User: The target is a VOC family protein from Tessaracoccus.

Target sequence: MRLTTTLWFATEAEQAAARYVEVFGGAAPQIHRGPDGSALVVEFTVLGCHFTAMNGARVAPSEAISFQVPCDTQEQIDTFSDALIGEAGEQQACGWLRDQFGISWQILPAELPTLMADPDWGPHVMKELLTMRRIELRRLLAAGHVE

Starting minibinder: SDDEALARGQAFLNRAQIALSMFARPVVRRQLAEGTLDREALIDEFEDLAGEAVDLALEEFPASSPERRERNRRVYEAQMSEYLGFLRRWIERQ

Here is the predicted structure of the unmutated complex.
């Protein structure tokens, strides 16, 4: 049994699916077209998660739902964030971003829960996080390295 | 506008609240596992962080006048106080 997430766009289902596969890797999206050649349903898998993208939404996505991506390196954080934001998206506080299609993401260091739980590092890590938009792993590690 | 600055500050604090919540769970789980959970110390730290978040919201999204800044501060403090009340009750039940 598996969960499939539906992303409901106004018109961008194909572009969004293609971008997410480009960013995170995976097989090309499977597009099911209607009689007029438009995409009815776009299926794709990224990061081990199954998605359906559809068009026709009359509502915008909200930050009430977001996807957390644990990153091992600053390069992954920067690459994923830049690619998701594109021209129309927005870098937000604490590693949050709204991507160019309106979907909310949290691009976070995989180490973040461990750093935050550390009795010596945690409070300093949290303080630094509050001042960041895009996460800077070096600053979080330096904040924990109190001498 | 001043209404936009207030709304943007509240949105910033929503993200700060989520970050604080993400922080609370792994800290409590680790301290419980180690037998070192100090509930009042954790609550004090969260209160300090909430105060810093309010200050950051006021700096990032400045009001047009000192009177409007003080209004925004009161709204932000009420928002964070409500969140901290919820967080305290959750911590106390752990």
């Amino acid at each position: 049994m598996r969960l499939t997430t539906t992303l409901w766009f106004a018109t961008e289902a194909e572009q969004a699916a293609a971008r997410y596969v480009e960013v995170f890797g995976g097989a090309a999206p499977q597009i099911h077209r209607g009689p007029d050649g438009s995409a009815l349903v776009v299926e794709f898998t990224v990061l081990g998660c199954h998605f359906t993208a559809m068009n026709g939404a009359r509502v915008a996505p909200s930050e009430a739902i977001s996807f957390q991506v644990p990153c091992d390196t600053q390069e992954q954080i920067d690459t994923f964030s830049d690619a998701l934001i594109g021209e129309a998206g927005e870098q937000q506080a604490c590693g949050w971003l709204r991507d160019q299609f309106g979907i909310s993401w949290q691009i976070l260091p995989a180490e973040l829960p461990t750093l935050m739980a550390d009795p010596d590092w945690g409070p300093h890590v949290m303080k630094e996080l509050l001042t960041m938009r895009r996460i800077e792993l070096r600053r979080l590690l330096a904040a924990g390295h109190v001498e | 506008s001043d209404d936009e600055a207030l709304a943007r500050g509240q949105a910033f604090l929503n993200r700060a609240q989520i970050a604080l919540s993400m922080f609370a769970r792994p800290v409590v789980r680790r301290q419980l596992a180690e037998g070192t959970l100090d509930r009042e110390a954790l609550i004090d730290e969260f209160e300090d962080l909430a105060g810093e978040a309010v200050d950051l919201a006021l700096e990032e999204f400045p009001a047009s006048s000192p009177e409007r800044r003080e209004r925004n501060r009161r709204v932000y403090e009420a928002q964070m106080s409500e969140y901290l009340g919820f967080l305290r009750r959750w911590i106390e039940r752990q």

Every structure and effect here is predicted, with no measurements involved.

Does Phe23→Tyr hurt the binder's binding?

Expert: No, it is predicted to help greatly. This first-helix ring keeps its contacts with the target's Met116 and Gly122 and adds Met126. The binder's Met22 gains a contact and its Arg8 a salt bridge, while its Leu20, Val27 and Arg30 lose packing, so the benefit may reflect a wider resettling. Tyr23 enters the parent sequence.

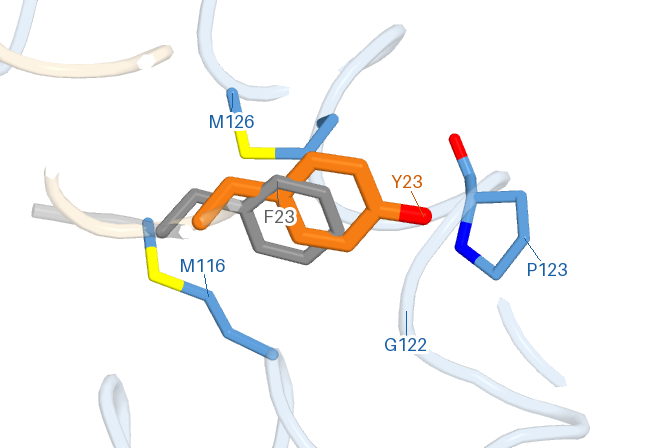
Phe23→Tyr, with the old side chain gray, the new one orange, and the target's Met116, Gly122, Pro123 and Met126 blue. Here and below, any dashes link polar atoms that lie close in one sampled model; the text goes by what most predictions agree on, which may be fewer bonds.

User: Does Arg15→Pro/Glu52→Asp raise, lower or preserve binding?

Expert: It sharply lowers predicted binding. On the first helix, Pro15 loses arginine's salt bridge to the target's Glu63 and hydrogen bond to Gln92. On the second, Asp52 still pairs with the target's Lys127 but packs less. Proline may distort the helix, though the two effects cannot be separated.

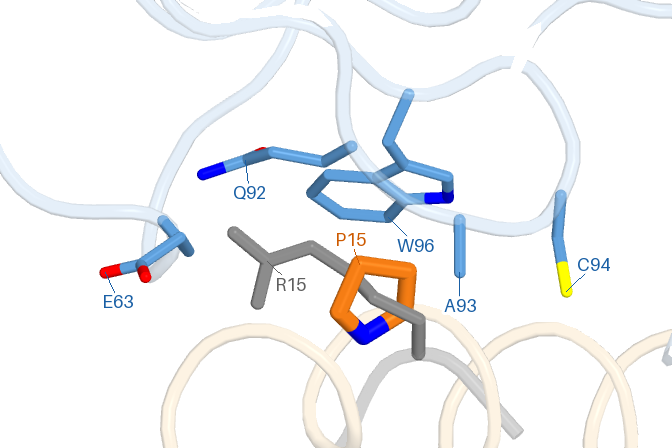
Arg15→Pro beside the target's Glu63, Gln92, Ala93, Cys94 and Trp96.

User: Give me a call on Met22→Val/Glu45→Leu: keep, cut or indifferent?

Expert: Cut; modelled binding is much worse. The first helix's Met22 rests against the target's Met116, whereas the shorter valine only grazes Gln68. Leu45, on the second helix, settles against the target's Pro123. Losing methionine's reach is a plausible cause, but either replacement could contribute.

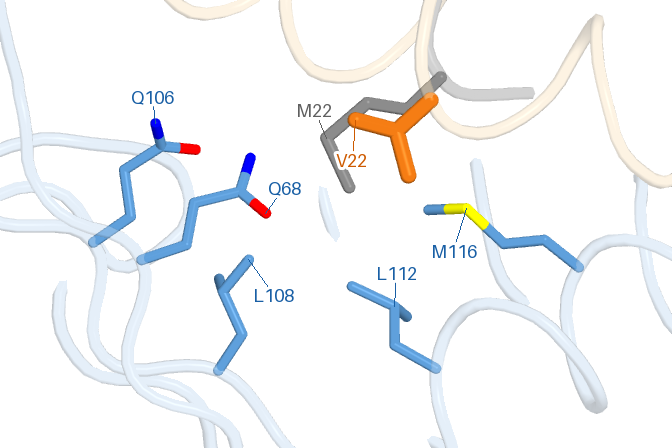
Met22→Val with the target's Gln68, Gln106, Leu108, Leu112 and Met116.

User: Does Ala19→Ser give better affinity than the parent sequence has?

Expert: No, poorer predicted affinity. Both first-helix residues brush the target's Cys94, Met116, Met126 and Leu129. These surroundings are largely nonpolar, so a hydroxyl probably sheds water without finding a good partner.

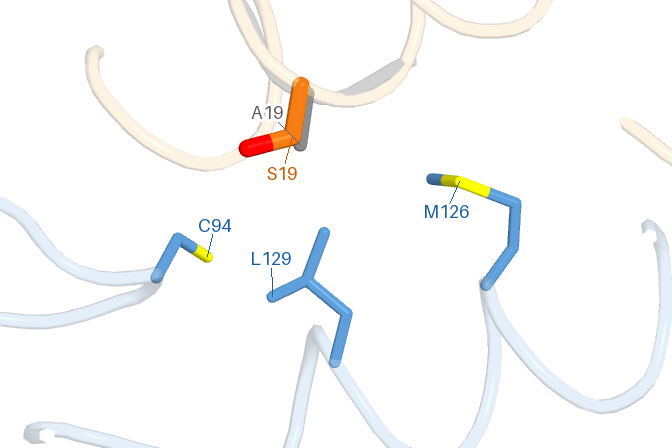
Ala19→Ser near the target's Cys94, Met126 and Leu129.

User: How would Pro26→Asp/Leu49→Ile change the interaction?

Expert: It is expected to change little, so the parent sequence stays. Asp26, on the first helix, keeps the target's Ala117 and adds Pro113. Ile49, on the second, keeps the target's Met126 but loses Lys127 and Leu130. Gains and losses may cancel.

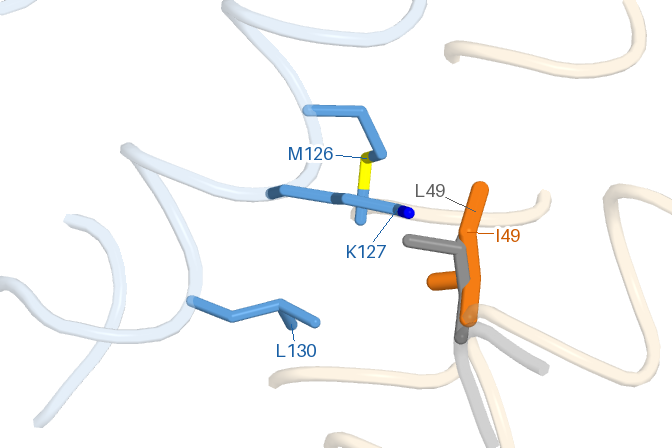
Leu49→Ile with the target's Met126, Lys127 and Leu130.

User: Does Ile18→Glu/Glu52→Asn impair binding?

Expert: Yes, computed binding is impaired. Glu18 puts a first-helix charge against the target's Trp96, where isoleucine offers a hydrophobic surface. Asn52 gives up both packing and the salt bridge with the target's Lys127. Either could explain the decline.

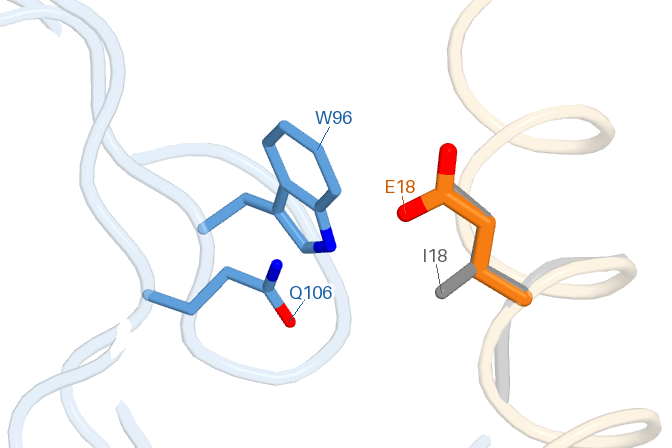
Ile18→Glu beside the target's Trp96 and Gln106.

User: Does Glu45→Arg hurt binding?

Expert: Yes, it is predicted to hurt. Arginine makes fuller contact with the target's Pro123, but the binder's Arg8 loses its salt bridge, and its Met22 and Pro26 lose packing. A local gain on the second helix seems to unsettle the first.

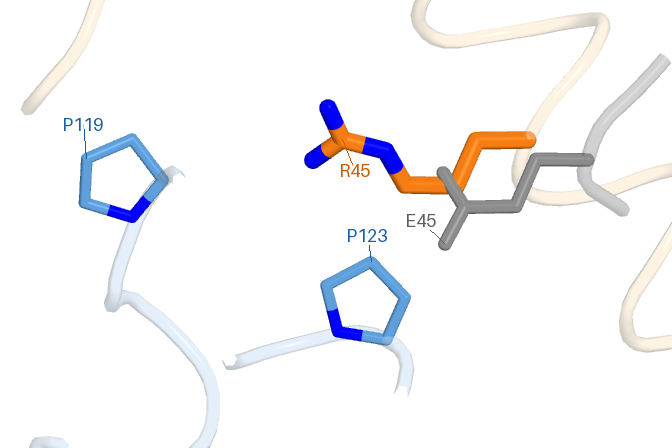
Glu45→Arg near the target's Pro119 and Pro123.

User: Does Pro26→Ala raise, lower or preserve binding?

Expert: It raises predicted binding. Alanine retains proline's contact with the target's Ala117 and adds Met116. It also restores a backbone amide hydrogen, which may let the first helix sit more comfortably. Ala26 joins the parent sequence.

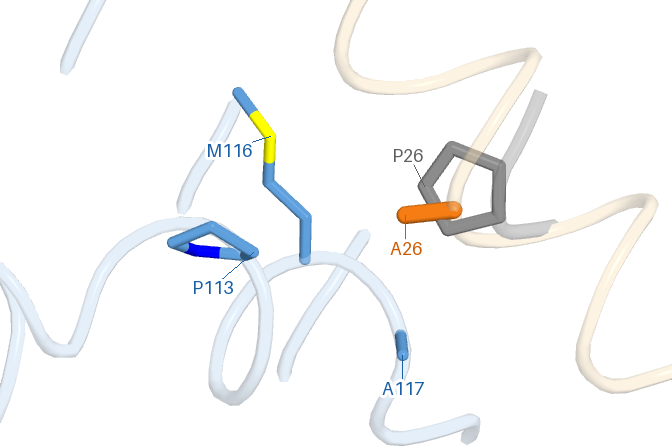
Pro26→Ala with the target's Pro113, Met116 and Ala117.

User: What is the call on Arg15→Asn: keep, cut or indifferent?

Expert: Indifferent; modelled binding is flat, and Arg15 stays. Asparagine loses the links to the target's Glu63 and Gln92, but still lies against Ala93 and Trp96. A new hydrogen bond to that alanine's backbone may compensate.

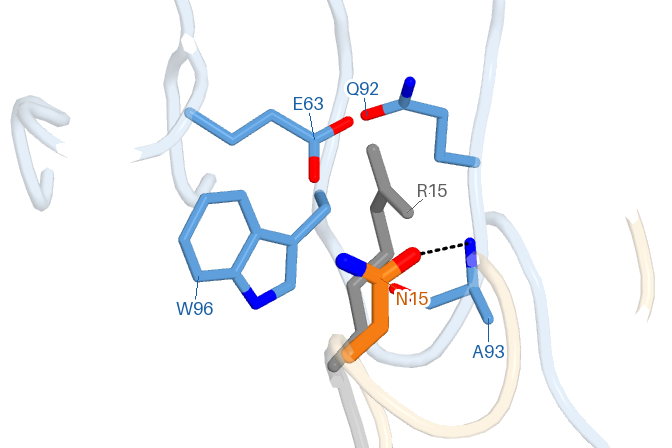
Arg15→Asn beside the target's Glu63, Gln92, Ala93 and Trp96.

User: Does Arg15→Gly/Ala16→Leu give better affinity than the parent sequence has?

Expert: No, this candidate's predicted affinity is far poorer. Glycine loses arginine's polar bonds and only skims the target's Cys94 and Trp96. Next door, Leu16 presses on the target's Cys94 and Leu130, which alanine hardly reaches. Lost packing, a looser helix or crowding by leucine could each be responsible.

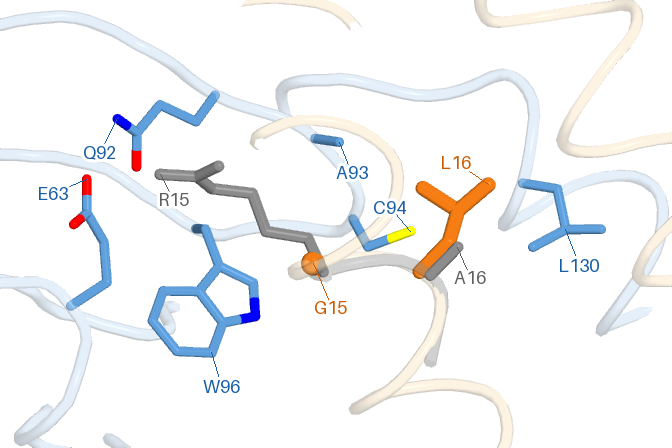
Arg15→Gly/Ala16→Leu with the target's Glu63, Gln92, Ala93, Cys94, Trp96 and Leu130.

User: How would Asn14→Arg/Ile18→Val change the interaction?

Expert: It is expected to strengthen it. On the first helix, Arg14 turns a glancing contact with the target's Glu63 into a salt bridge, while Val18 maintains hydrophobic contact with the target's Trp96. The added charge pair may explain the gain, but neither replacement is tested alone. Both enter the parent sequence.

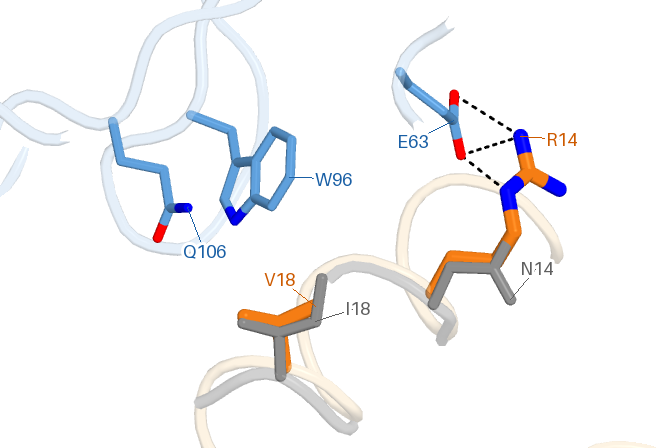
Asn14→Arg/Ile18→Val with the target's Glu63, Trp96 and Gln106.

User: Does Arg15→Leu/Tyr23→Asp impair binding?

Expert: Yes, predicted binding suffers. Leu15 still meets the target's Trp96 but cannot form arginine's polar bonds. Asp23 loses the target's Gly122 and places a charge against Met116 and Met126, probably a poor substitute for a ring. The binder's Arg30 also loses its hydrogen bond to the target's Ala117 backbone, so no single cause stands out.

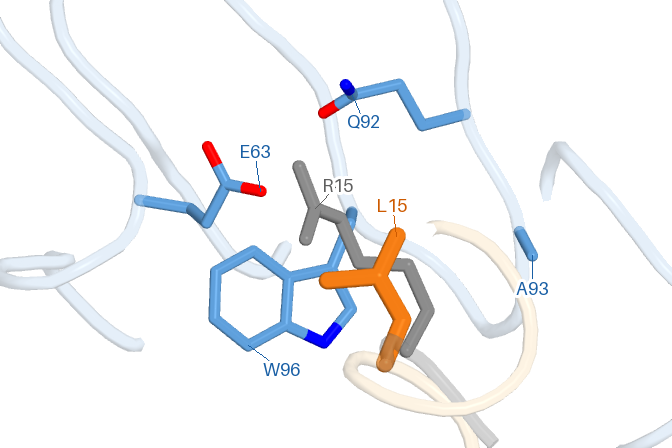
Arg15→Leu near the target's Glu63, Gln92, Ala93 and Trp96.

User: Does Arg15→His hurt binding?

Expert: No, computed binding is essentially unchanged. Histidine trades the salt bridge with the target's Glu63 for a hydrogen bond and still covers Ala93 and Trp96, which apparently suffices. The parent sequence retains arginine.

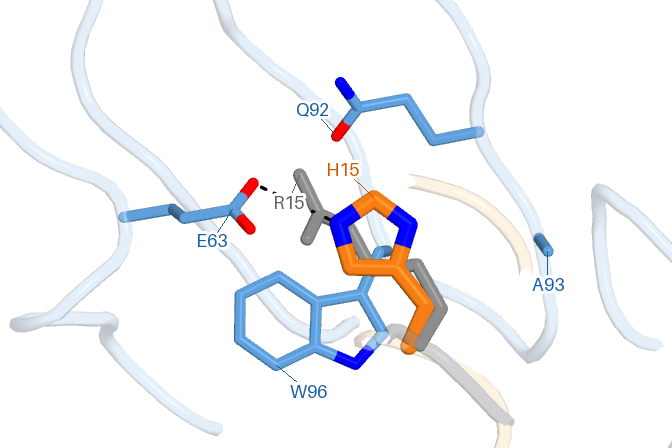
Arg15→His with the target's Glu63, Gln92, Ala93 and Trp96.

User: Does Phe61→Tyr raise, lower or preserve binding?

Expert: It preserves predicted binding and is not adopted. This loop phenylalanine has no lasting target contact, while tyrosine hydrogen-bonds to the target's Arg133. Competition from water may leave that bond little net value.

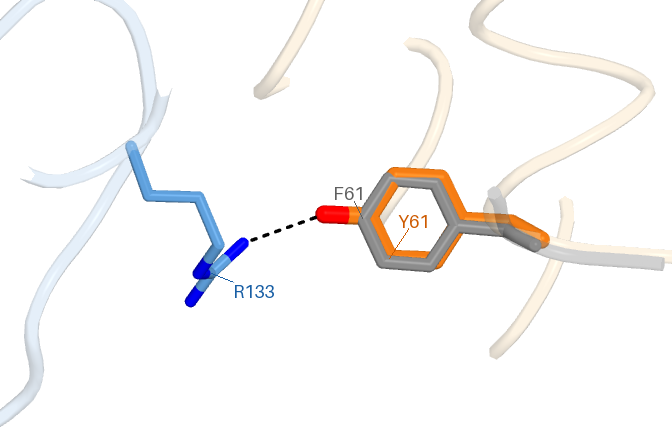
Phe61→Tyr beside the target's Arg133.

User: Give me a call on Val27→Leu: keep, cut or indifferent?

Expert: Indifferent; modelled binding is level, so valine stays. Both first-helix side chains merely graze the target's Met116, suggesting the extra carbon finds nothing to fill. The binder's Arg8 loses its salt bridge without evident cost.

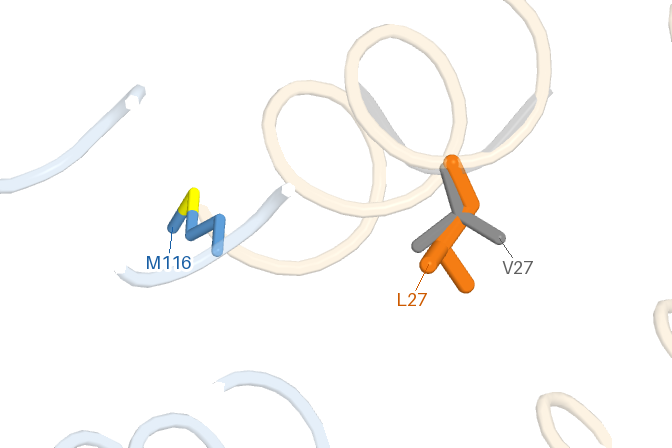
Val27→Leu near the target's Met116.

User: Does Arg8→Pro impair binding?

Expert: No, predicted binding is intact, and the parent sequence stays as it is. Proline, early in the first helix, loses the salt bridge to the target's Glu90. It also removes a positive charge near the target's Arg133, which may offset the loss.

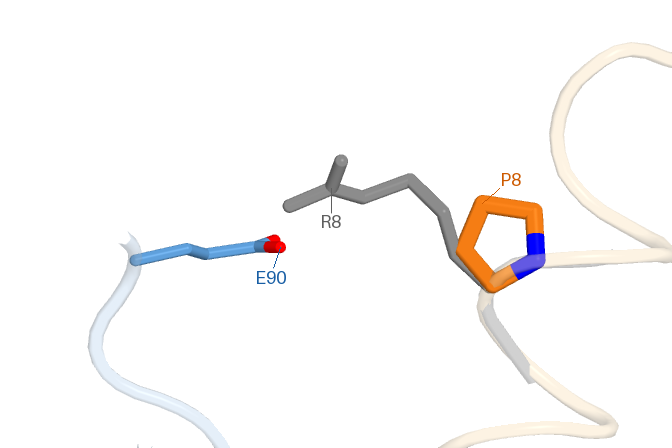
Arg8→Pro with the target's Glu90.

User: Which candidate is best overall?

Expert: The one carrying Asn14→Arg/Ile18→Val/Phe23→Tyr/Pro26→Ala, which is predicted to bind far better than the starting design.

Final sequence: SDDEALARGQAFLRRAQVALSMYARAVVRRQLAEGTLDREALIDEFEDLAGEAVDLALEEFPASSPERRERNRRVYEAQMSEYLGFLRRWIERQ

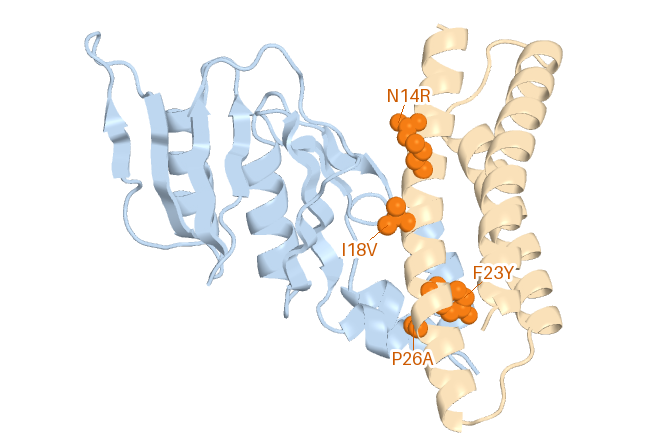
The final complex, with the target pale blue, the binder pale orange and the side chains that differ from the start as orange spheres.

User: What does this target want from a binder?

Expert: The predictions favor a largely hydrophobic face on the first helix. Tyrosine suits position 23, against the target's Met116, Gly122 and Met126, and alanine suits position 26, against its Met116 and Ala117. Position 19 prefers nonpolar alanine to serine. Paired replacements suggest, less firmly, a long hydrophobic side chain at 22 and a branched one at 18, over the target's Trp96.

Beside that face, the favored design pairs Arg14 with the target's Glu63. Position 15 accepts arginine, asparagine or histidine, each of which hydrogen-bonds to the target while covering its Ala93 and Trp96. On the second helix, Leu49, Glu52 and Leu56 lie along the target's Met126, Lys127, Leu130 and Thr131.

The predictions argue against serine at binder position 19 and arginine at 45. Proline or glycine at 15 and acidic residues at 18 or 23 also look risky, though each appears only alongside another replacement. The changes tried at 8, 27 and 61 make little predicted difference, so gaining or losing a contact does not by itself decide how a design fares.